# Swaps in a minibinder against an Actinomycetota nucleotidyltransferase

The target was a nucleotidyltransferase from Actinomycetota, possibly a single domain of the full protein.

Target sequence: MSSHALERRDAARLTHIVGACERIEHYCSTGRSSLDDHRTYDAVLHCLTVIGEALGALSDDAYARLGSVPANIPKAQRNLIVHEYWRVDPEIIWATVERAIPALRVDATAALGT

Starting minibinder, 78 residues: ERVLEFEWGNYRLYIDRVEEDGRRYYRLSAYDRDTGELVEIVRVEYDEEEGIYRLEVINASEEYAPFYDFFLLLFLLQ

This is the structural model for those sequences.
């Protein structure tokens, strides 16, 4: 497989993912108790929405660059943008913030070629 | 009900939506194609009384950590 230039739309989507991940990590920098603050909690949920929309819109080539996700998930199964959040135990959000979000940031940064 | 199945390394991963005995939950399982072993990793269960989804970790082995992380991310983005 020859090298493929990252499409401009995909680069923008990956940049949005990195930024949203960085904001989540910043908002939660003092640990789990960050999510007890209502404004912080809502900001984290908004960033998760940004991430979900961007991931669902990535081309297959760009999505495959993310090392912490399986490369063969069909686009249709990635693009389930929820217009309303499910009610979830904040512990699920924290588990994601603690590990998956930093891993996704690293992957998206690498996909951009930095 | 099978929601998603996919391959990751030497594993075949299954995400199921289960509804039985008055319980509703999503389940991540991994089938090791080399050993034939099927392992349940984690559930996200709907708590009917409080109307929220709660996490139940079944197998916390580091071997399954990437699958666990992806499952939670996918669940939140659904």
């Amino acid at each position: 497989m020859s090298s493929h230039a990252l499409e401009r739309r995909d680069a923008a989507r990956l940049t949005h993912i990195v930024g949203a991940c960085e904001r989540i990590e910043h908002y939660c920098s003092t640990g789990r108790s960050s999510l007890d603050d209502h404004r912080t909690y809502d900001a984290v949920l908004h960033c998760l929405t940004v991430i979900g929309e961007a991931l669902g819109a990535l081309s297959d080539d760009a999505y495959a660059r993310l090392g912490s996700v399986p490369a063969n998930i069909p686009k249709a199964q990635r693009n389930l943008i929820v217009h309303e959040y499910w009610r979830v135990d904040p512990e699920i959000i924290w588990a994601t913030v603690e590990r998956a979000i930093p891993a996704l940031r690293v992957d998206a940064t690498a996909a951009l070629g930095t | 009900e099978r929601v998603l199945e996919f391959e990751w390394g030497n594993y075949r991963l299954y995400i199921d939506r289960v509804e039985e005995d008055g319980r509703r939950y999503y389940r991540l399982s991994a089938y090791d194609r080399d050993t034939g072993e099927l392992v349940e990793i984690v559930r996200v269960e709907y708590d009917e009384e409080e109307g929220i989804y709660r996490l139940e970790v079944i197998n916390a082995s580091e071997e399954y950590a990437p699958f666990y992380d992806f499952f939670l991310l996918l669940f939140l983005l659904q």

The site combined helices and loops. The target's helices supplied nonpolar side chains such as Leu48, Ile51, Ile73 and Ile92, while its loops supplied Ser68 to Pro70 and much of the stretch from Asn79 to Asp89. The binder faced this surface with a helix and several strands.

All structures and binding outcomes here were predicted by computer, and none was measured. Each candidate carried one swap in the reference, meaning the best design up to that point, and was compared with it.

## 1. Asp69Glu

Asp69, in the binder's helix, lay against target Arg99 and Ala100 and formed a salt bridge with the arginine. Predicted affinity class for Asp69Glu: essentially unaltered. Glutamate kept the same partners and the salt bridge, suggesting that the flexible arginine could accommodate either length of acidic side chain. The starting design remained the reference.

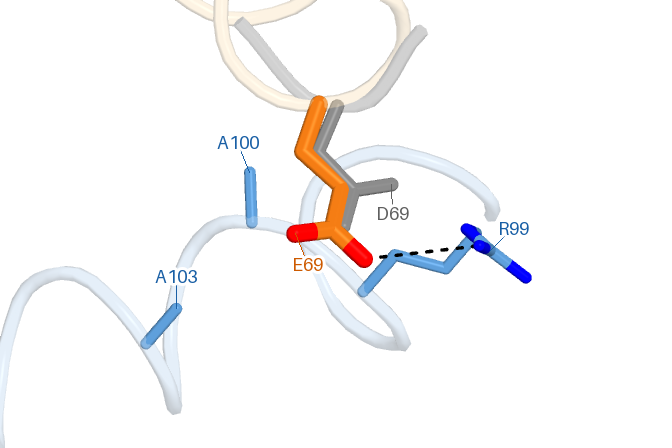
Asp69Glu beside target Arg99, Ala100 and Ala103, with the old side chain in gray, the new one in orange and target residues in blue. Throughout, dashed lines are the polar contacts of just the one model drawn; some don't hold up in repeat predictions, and the text doesn't count them.

## 2. Phe6Ser

Phe6, on the binder's first strand, rested on target Pro70 and Ile73. If Phe6Ser was introduced, binding was predicted to weaken. Serine only grazed Pro70, Asn72 and Ile73. A small polar group probably could not replace the ring as a cover for this nonpolar patch, and Phe6 was kept.

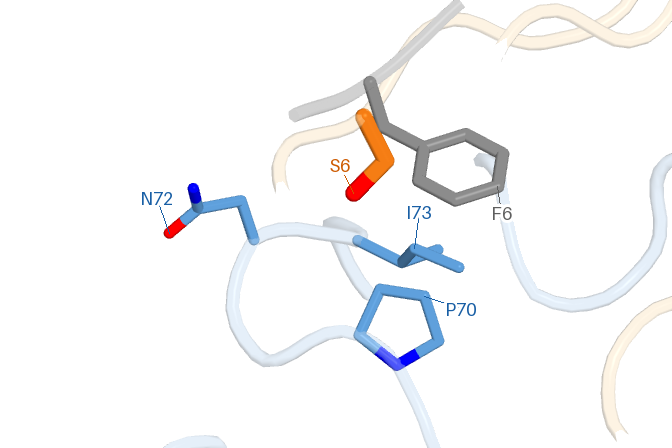
Phe6Ser with target Pro70, Asn72 and Ile73.

## 3. Glu50Tyr

Glu50 sat in a binder loop and had no consistent contact with the target. Regarding Glu50Tyr, the candidate was expected to bind much like the reference. Tyrosine found no lasting partner either, which likely explained the indifference, although binder Gln78 picked up a contact with target His83. The swap was not adopted.

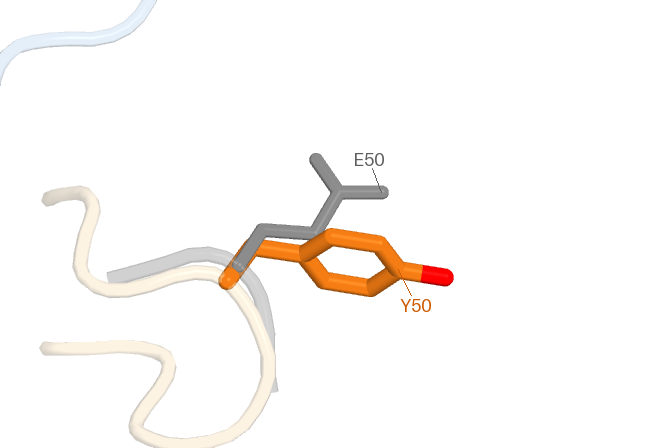
Glu50Tyr, with no target residue near enough to draw.

## 4. Leu73Lys

Leu73, in the binder's helix, packed against target Ala100. Predicted affinity class for Leu73Lys: compromised. Lysine merely brushed target Ser68, Ala100, Leu104 and Asp107, with no salt bridge to the aspartate. Elsewhere, binder Trp8 lost target Val69 and binder Val44 lost target Ile92. An unpaired charge was probably costly in these largely nonpolar surroundings, so leucine stayed.

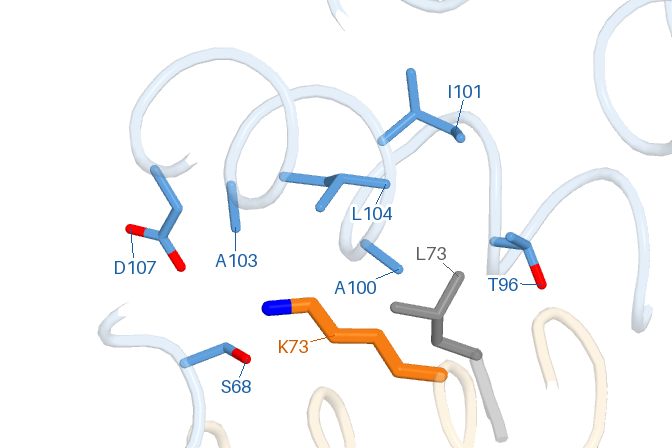
Leu73Lys among target residues including Ser68, Ala100, Leu104 and Asp107.

## 5. Glu50Ser

This swap placed a small polar side chain at binder Glu50, the loop residue with no regular target partner. With Glu50Ser introduced, binding was predicted to stay about the same. Serine likewise made no stable contact. Acidic, aromatic and small polar residues had now performed alike, as expected of a position outside the interface. The reference did not change.

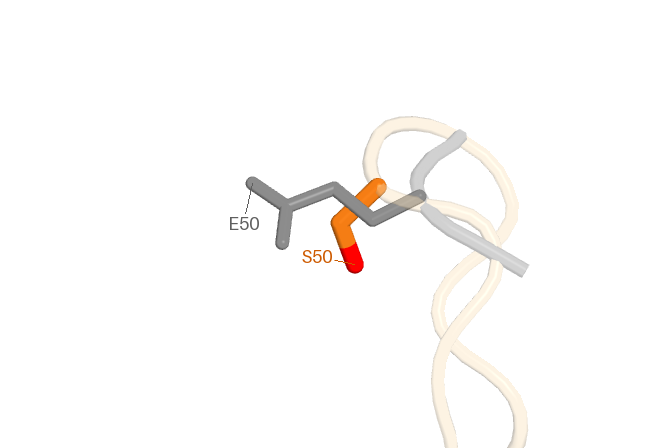
Glu50Ser, with no target residue within drawing distance.

## 6. Leu55Met

Leu55, on the binder's fifth strand, leaned on target Ile92. As for Leu55Met, the candidate was predicted to bind more tightly, and it became the reference.

Methionine touched the same isoleucine, while binder Tyr53 gained target His83 and binder Leu76 gained target Leu48. The longer, unbranched side chain may have fitted around Ile92 more comfortably and let its neighbors settle, though its own contacts did not explain the gain.

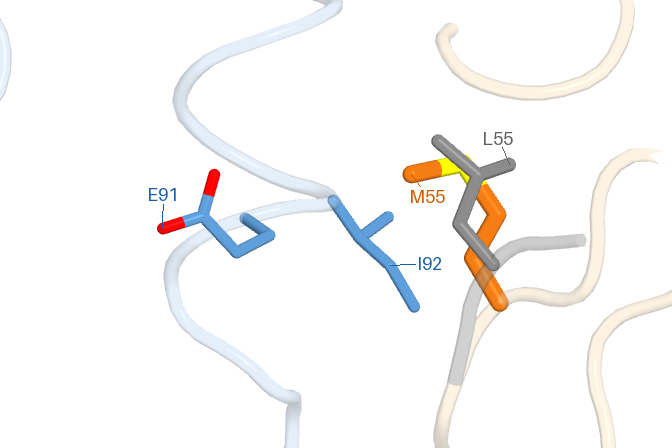
Leu55Met with target Glu91 and Ile92.

## 7. Gly51Leu

Gly51, on the binder's fifth strand, made a hydrogen bond through its backbone to target Arg87. Computed affinity class for Gly51Leu: compromised. The hydrogen bond disappeared, and leucine only skimmed the arginine. Glycine permits backbone shapes that other residues adopt poorly, so leucine may have distorted the strand where it met the target's loop. Glycine was retained.

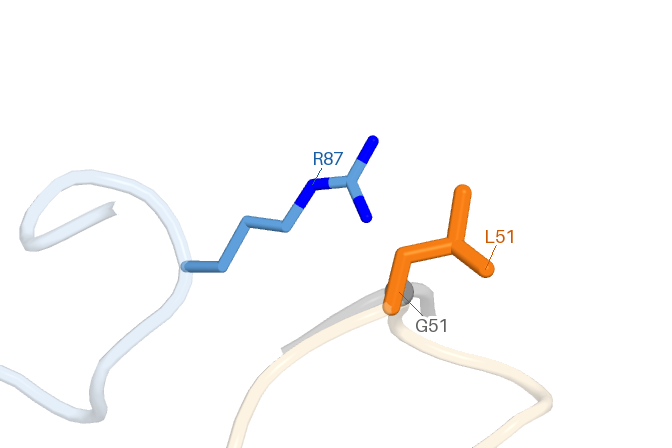
Gly51Leu with target Arg87.

## 8. Phe75Tyr

Phe75, in the binder's helix, nestled against target Ile81, His83 and Val88, and its backbone hydrogen-bonded to His83. If Phe75Tyr was introduced, binding was predicted to weaken sharply.

The binder shifted on the target. Tyrosine lay against target Ile73 and Ile81, having lost His83 and Val88. Since the swap added only a hydroxyl, the likely cause was a lack of room or of a polar partner at the ring's tip. The candidate was dropped.

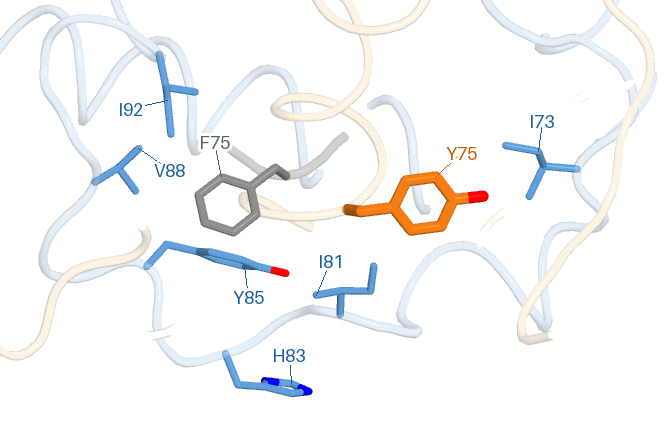
Phe75Tyr among target residues including Ile73, Ile81, His83 and Val88.

## 9. Phe70Met

Phe70, also in the binder's helix, covered target Val69 and Pro70. Regarding Phe70Met, the candidate was expected to bind more loosely. Methionine held on to Pro70 but not Val69, and binder Trp8 lost target Ser68. A broad, rigid ring probably covered this loop better than a narrow, flexible chain. Phe70 stayed in the reference.

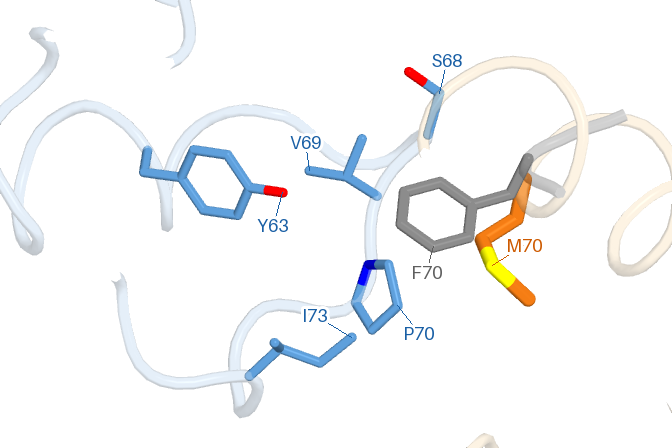
Phe70Met with target Tyr63, Ser68, Val69, Pro70 and Ile73.

## 10. Leu77Phe

Leu77, at the end of the binder's helix, touched target Leu48, Ile51 and Gly52 and made a backbone hydrogen bond to target Tyr85. Predicted affinity class for Leu77Phe: compromised.

Phenylalanine kept Ile51 and Gly52 and reached target Leu55, but gave up Leu48 and the hydrogen bond. Binder contacts with target Val88, Ile92 and Thr96 also thinned. The ring may have been too bulky to sit close to the target's helix, and the swap was discarded.

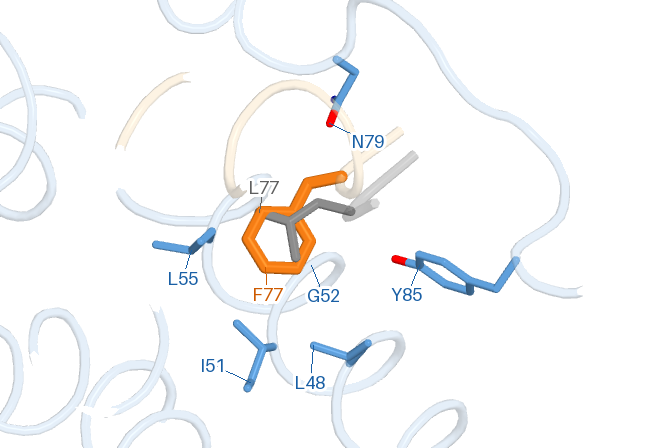
Leu77Phe among target residues including Leu48, Ile51, Gly52, Leu55 and Tyr85.

## 11. Val44Leu

Val44, on the binder's fourth strand, met target Ile92. With Val44Leu introduced, binding was predicted to improve, and the swap joined Met55 in the reference.

Leucine still packed against Ile92. The valine's contact had vanished in several earlier candidates, so extra reach may have made it more secure. The contacts alone did not account for the gain, because binder Leu4 lost target Ile73, and binder Tyr53 and Phe75 stopped packing against target His83.

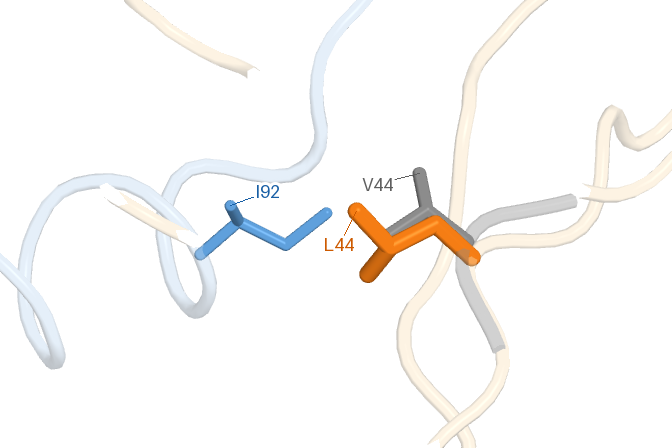
Val44Leu with target Ile92.

## 12. Tyr26Arg

Tyr26, on the binder's third strand, rested against target Ile81. As for Tyr26Arg, the candidate was predicted to bind far more loosely. Arginine found no steady partner, the binder moved on the target, and contacts such as binder Leu44 with target Ile92 were lost. The ring had probably helped position the binder against the Ile81 loop, a role poorly suited to a flexible, charged chain. Tyr26 was kept.

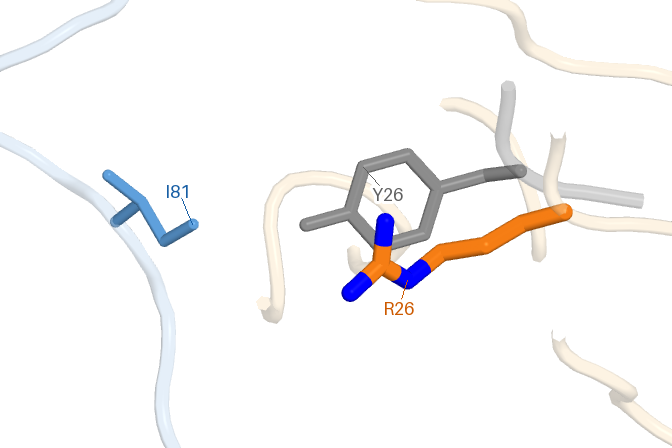
Tyr26Arg with target Ile81.

## 13. Met55Leu

Binder Met55, which lay against target Ile92, was returned to leucine with Leu44 now present. Modelled affinity class for Met55Leu: compromised.

Leucine still touched Ile92, and binder Gln78 even gained target Asn79 and Ile81, so the contacts gave no clear reason. Methionine had been preferred with either valine or leucine at binder position 44, perhaps through a subtle difference in fit. It remained in the reference.

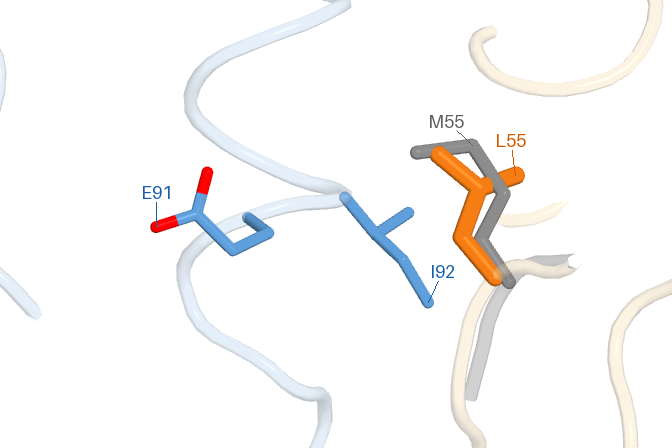
Met55Leu with target Glu91 and Ile92.

## 14. Leu74Tyr

Leu74, in the binder's helix, touched target Arg78. If Leu74Tyr was introduced, binding was predicted to strengthen, and the swap was carried forward with Leu44 and Met55.

Tyrosine kept Arg78, reached target Ile81 and hydrogen-bonded to the backbone of target Gln77 and Leu80. Binder Gln78 also gained a hydrogen bond to the Arg78 backbone, although binder Phe75 lost target Val88. Unlike the hydroxyl tried at position 75, this one found polar partners, which probably helped alongside the ring's added packing.

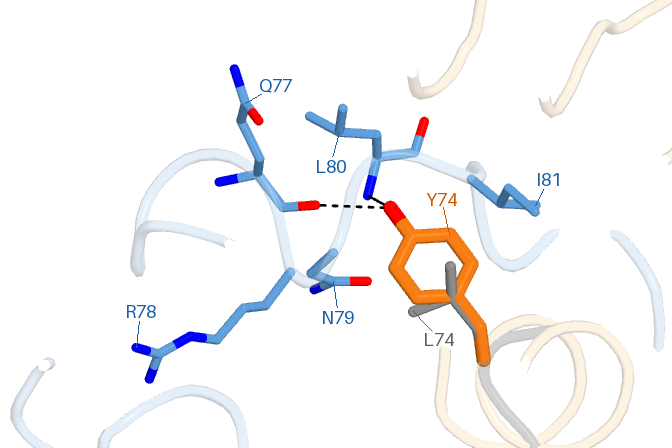
Leu74Tyr with target Gln77, Arg78, Asn79, Leu80 and Ile81.

## 15. Leu77Thr

Binder Leu77 still sat against target Leu48, Ile51 and Gly52. Regarding Leu77Thr, the candidate was expected to bind more tightly, and it became the reference.

Threonine kept all of those partners, while binder Leu73 lost target Ala100, so no new contact explained the result. Taken with the weaker prediction for phenylalanine, it suggested that space was limited here and that a compact side chain fitted more easily.

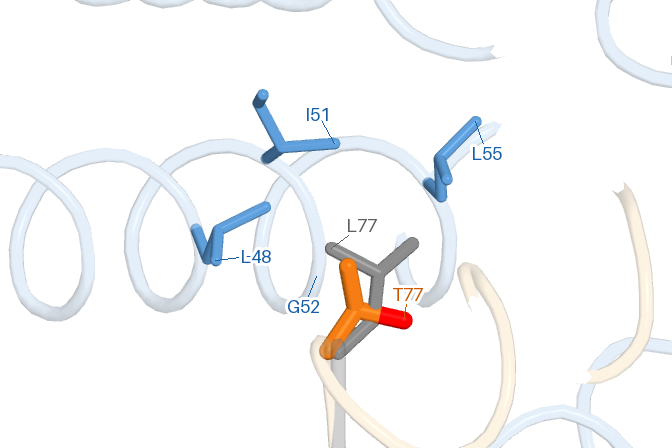
Leu77Thr with target Leu48, Ile51, Gly52 and Leu55.

## 16. Leu76Tyr

Leu76, in the binder's helix, was surrounded by target Leu48, Val88, Ile92, Ile93 and Thr96. Predicted affinity class for Leu76Tyr: severely compromised.

Tyrosine kept Leu48, Val88 and Ile93 but lost Ile92 and Thr96. Binder Tyr74 also lost target Ile81, and binder Thr77 lost target Leu48 and Ile51. The larger, polar-tipped ring probably did not fit this mostly nonpolar pocket and disturbed its neighbors. The reference stood.

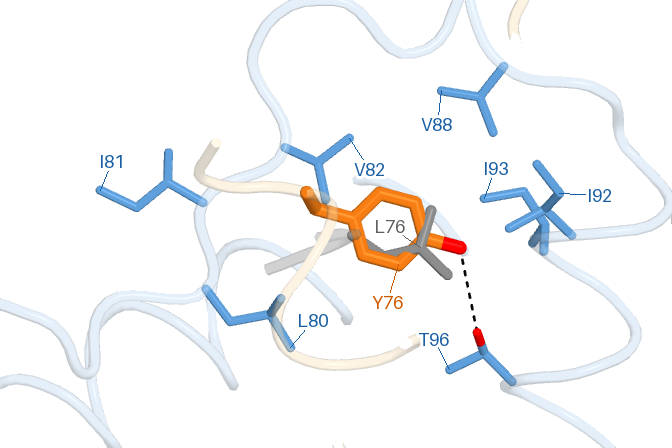
Leu76Tyr among target residues including Val88, Ile92, Ile93 and Thr96.

## The resulting design

The best design was candidate 15, which carried Val44Leu, Leu55Met, Leu74Tyr and Leu77Thr. It was predicted to bind far better than the starting design, and its interface was modelled with confidence.

Final sequence: ERVLEFEWGNYRLYIDRVEEDGRRYYRLSAYDRDTGELVEIVRLEYDEEEGIYRMEVINASEEYAPFYDFFLLYFLTQ

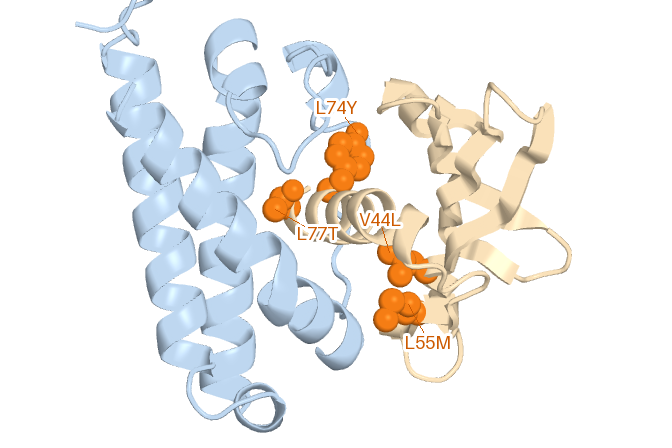
The whole final complex, with the target in pale blue, the binder in pale orange and the side chains changed from the start as orange spheres.

## What the predictions favored

The predictions favored closely fitted nonpolar packing around target Ile92, supplied by leucines at binder positions 44 and 76 and methionine at 55. Compact threonine was preferred at 77, facing target Leu48, Ile51 and Gly52. Aromatic rings suited the target's loops, with binder Phe6 and Phe70 over Pro70, Tyr26 against Ile81, and Phe75 ending up against Trp86.

Polar groups were favored where they had partners, most clearly binder Tyr74 with the backbone of target Gln77 and Leu80. The final model also retained backbone pairing of binder Tyr53 with target Arg87 and Asp89, and a salt bridge from binder Arg54 to Asp89, though neither position was varied. Either acid served at binder position 69, opposite target Arg99. Glycine was preferred to leucine at 51, while position 50 tolerated both replacements.

The changes most to avoid, by these predictions, were tyrosine at binder position 75 or 76 and arginine at 26. Lysine at 73, phenylalanine at 77 and loss of the ring at 6 or 70 were also disfavored.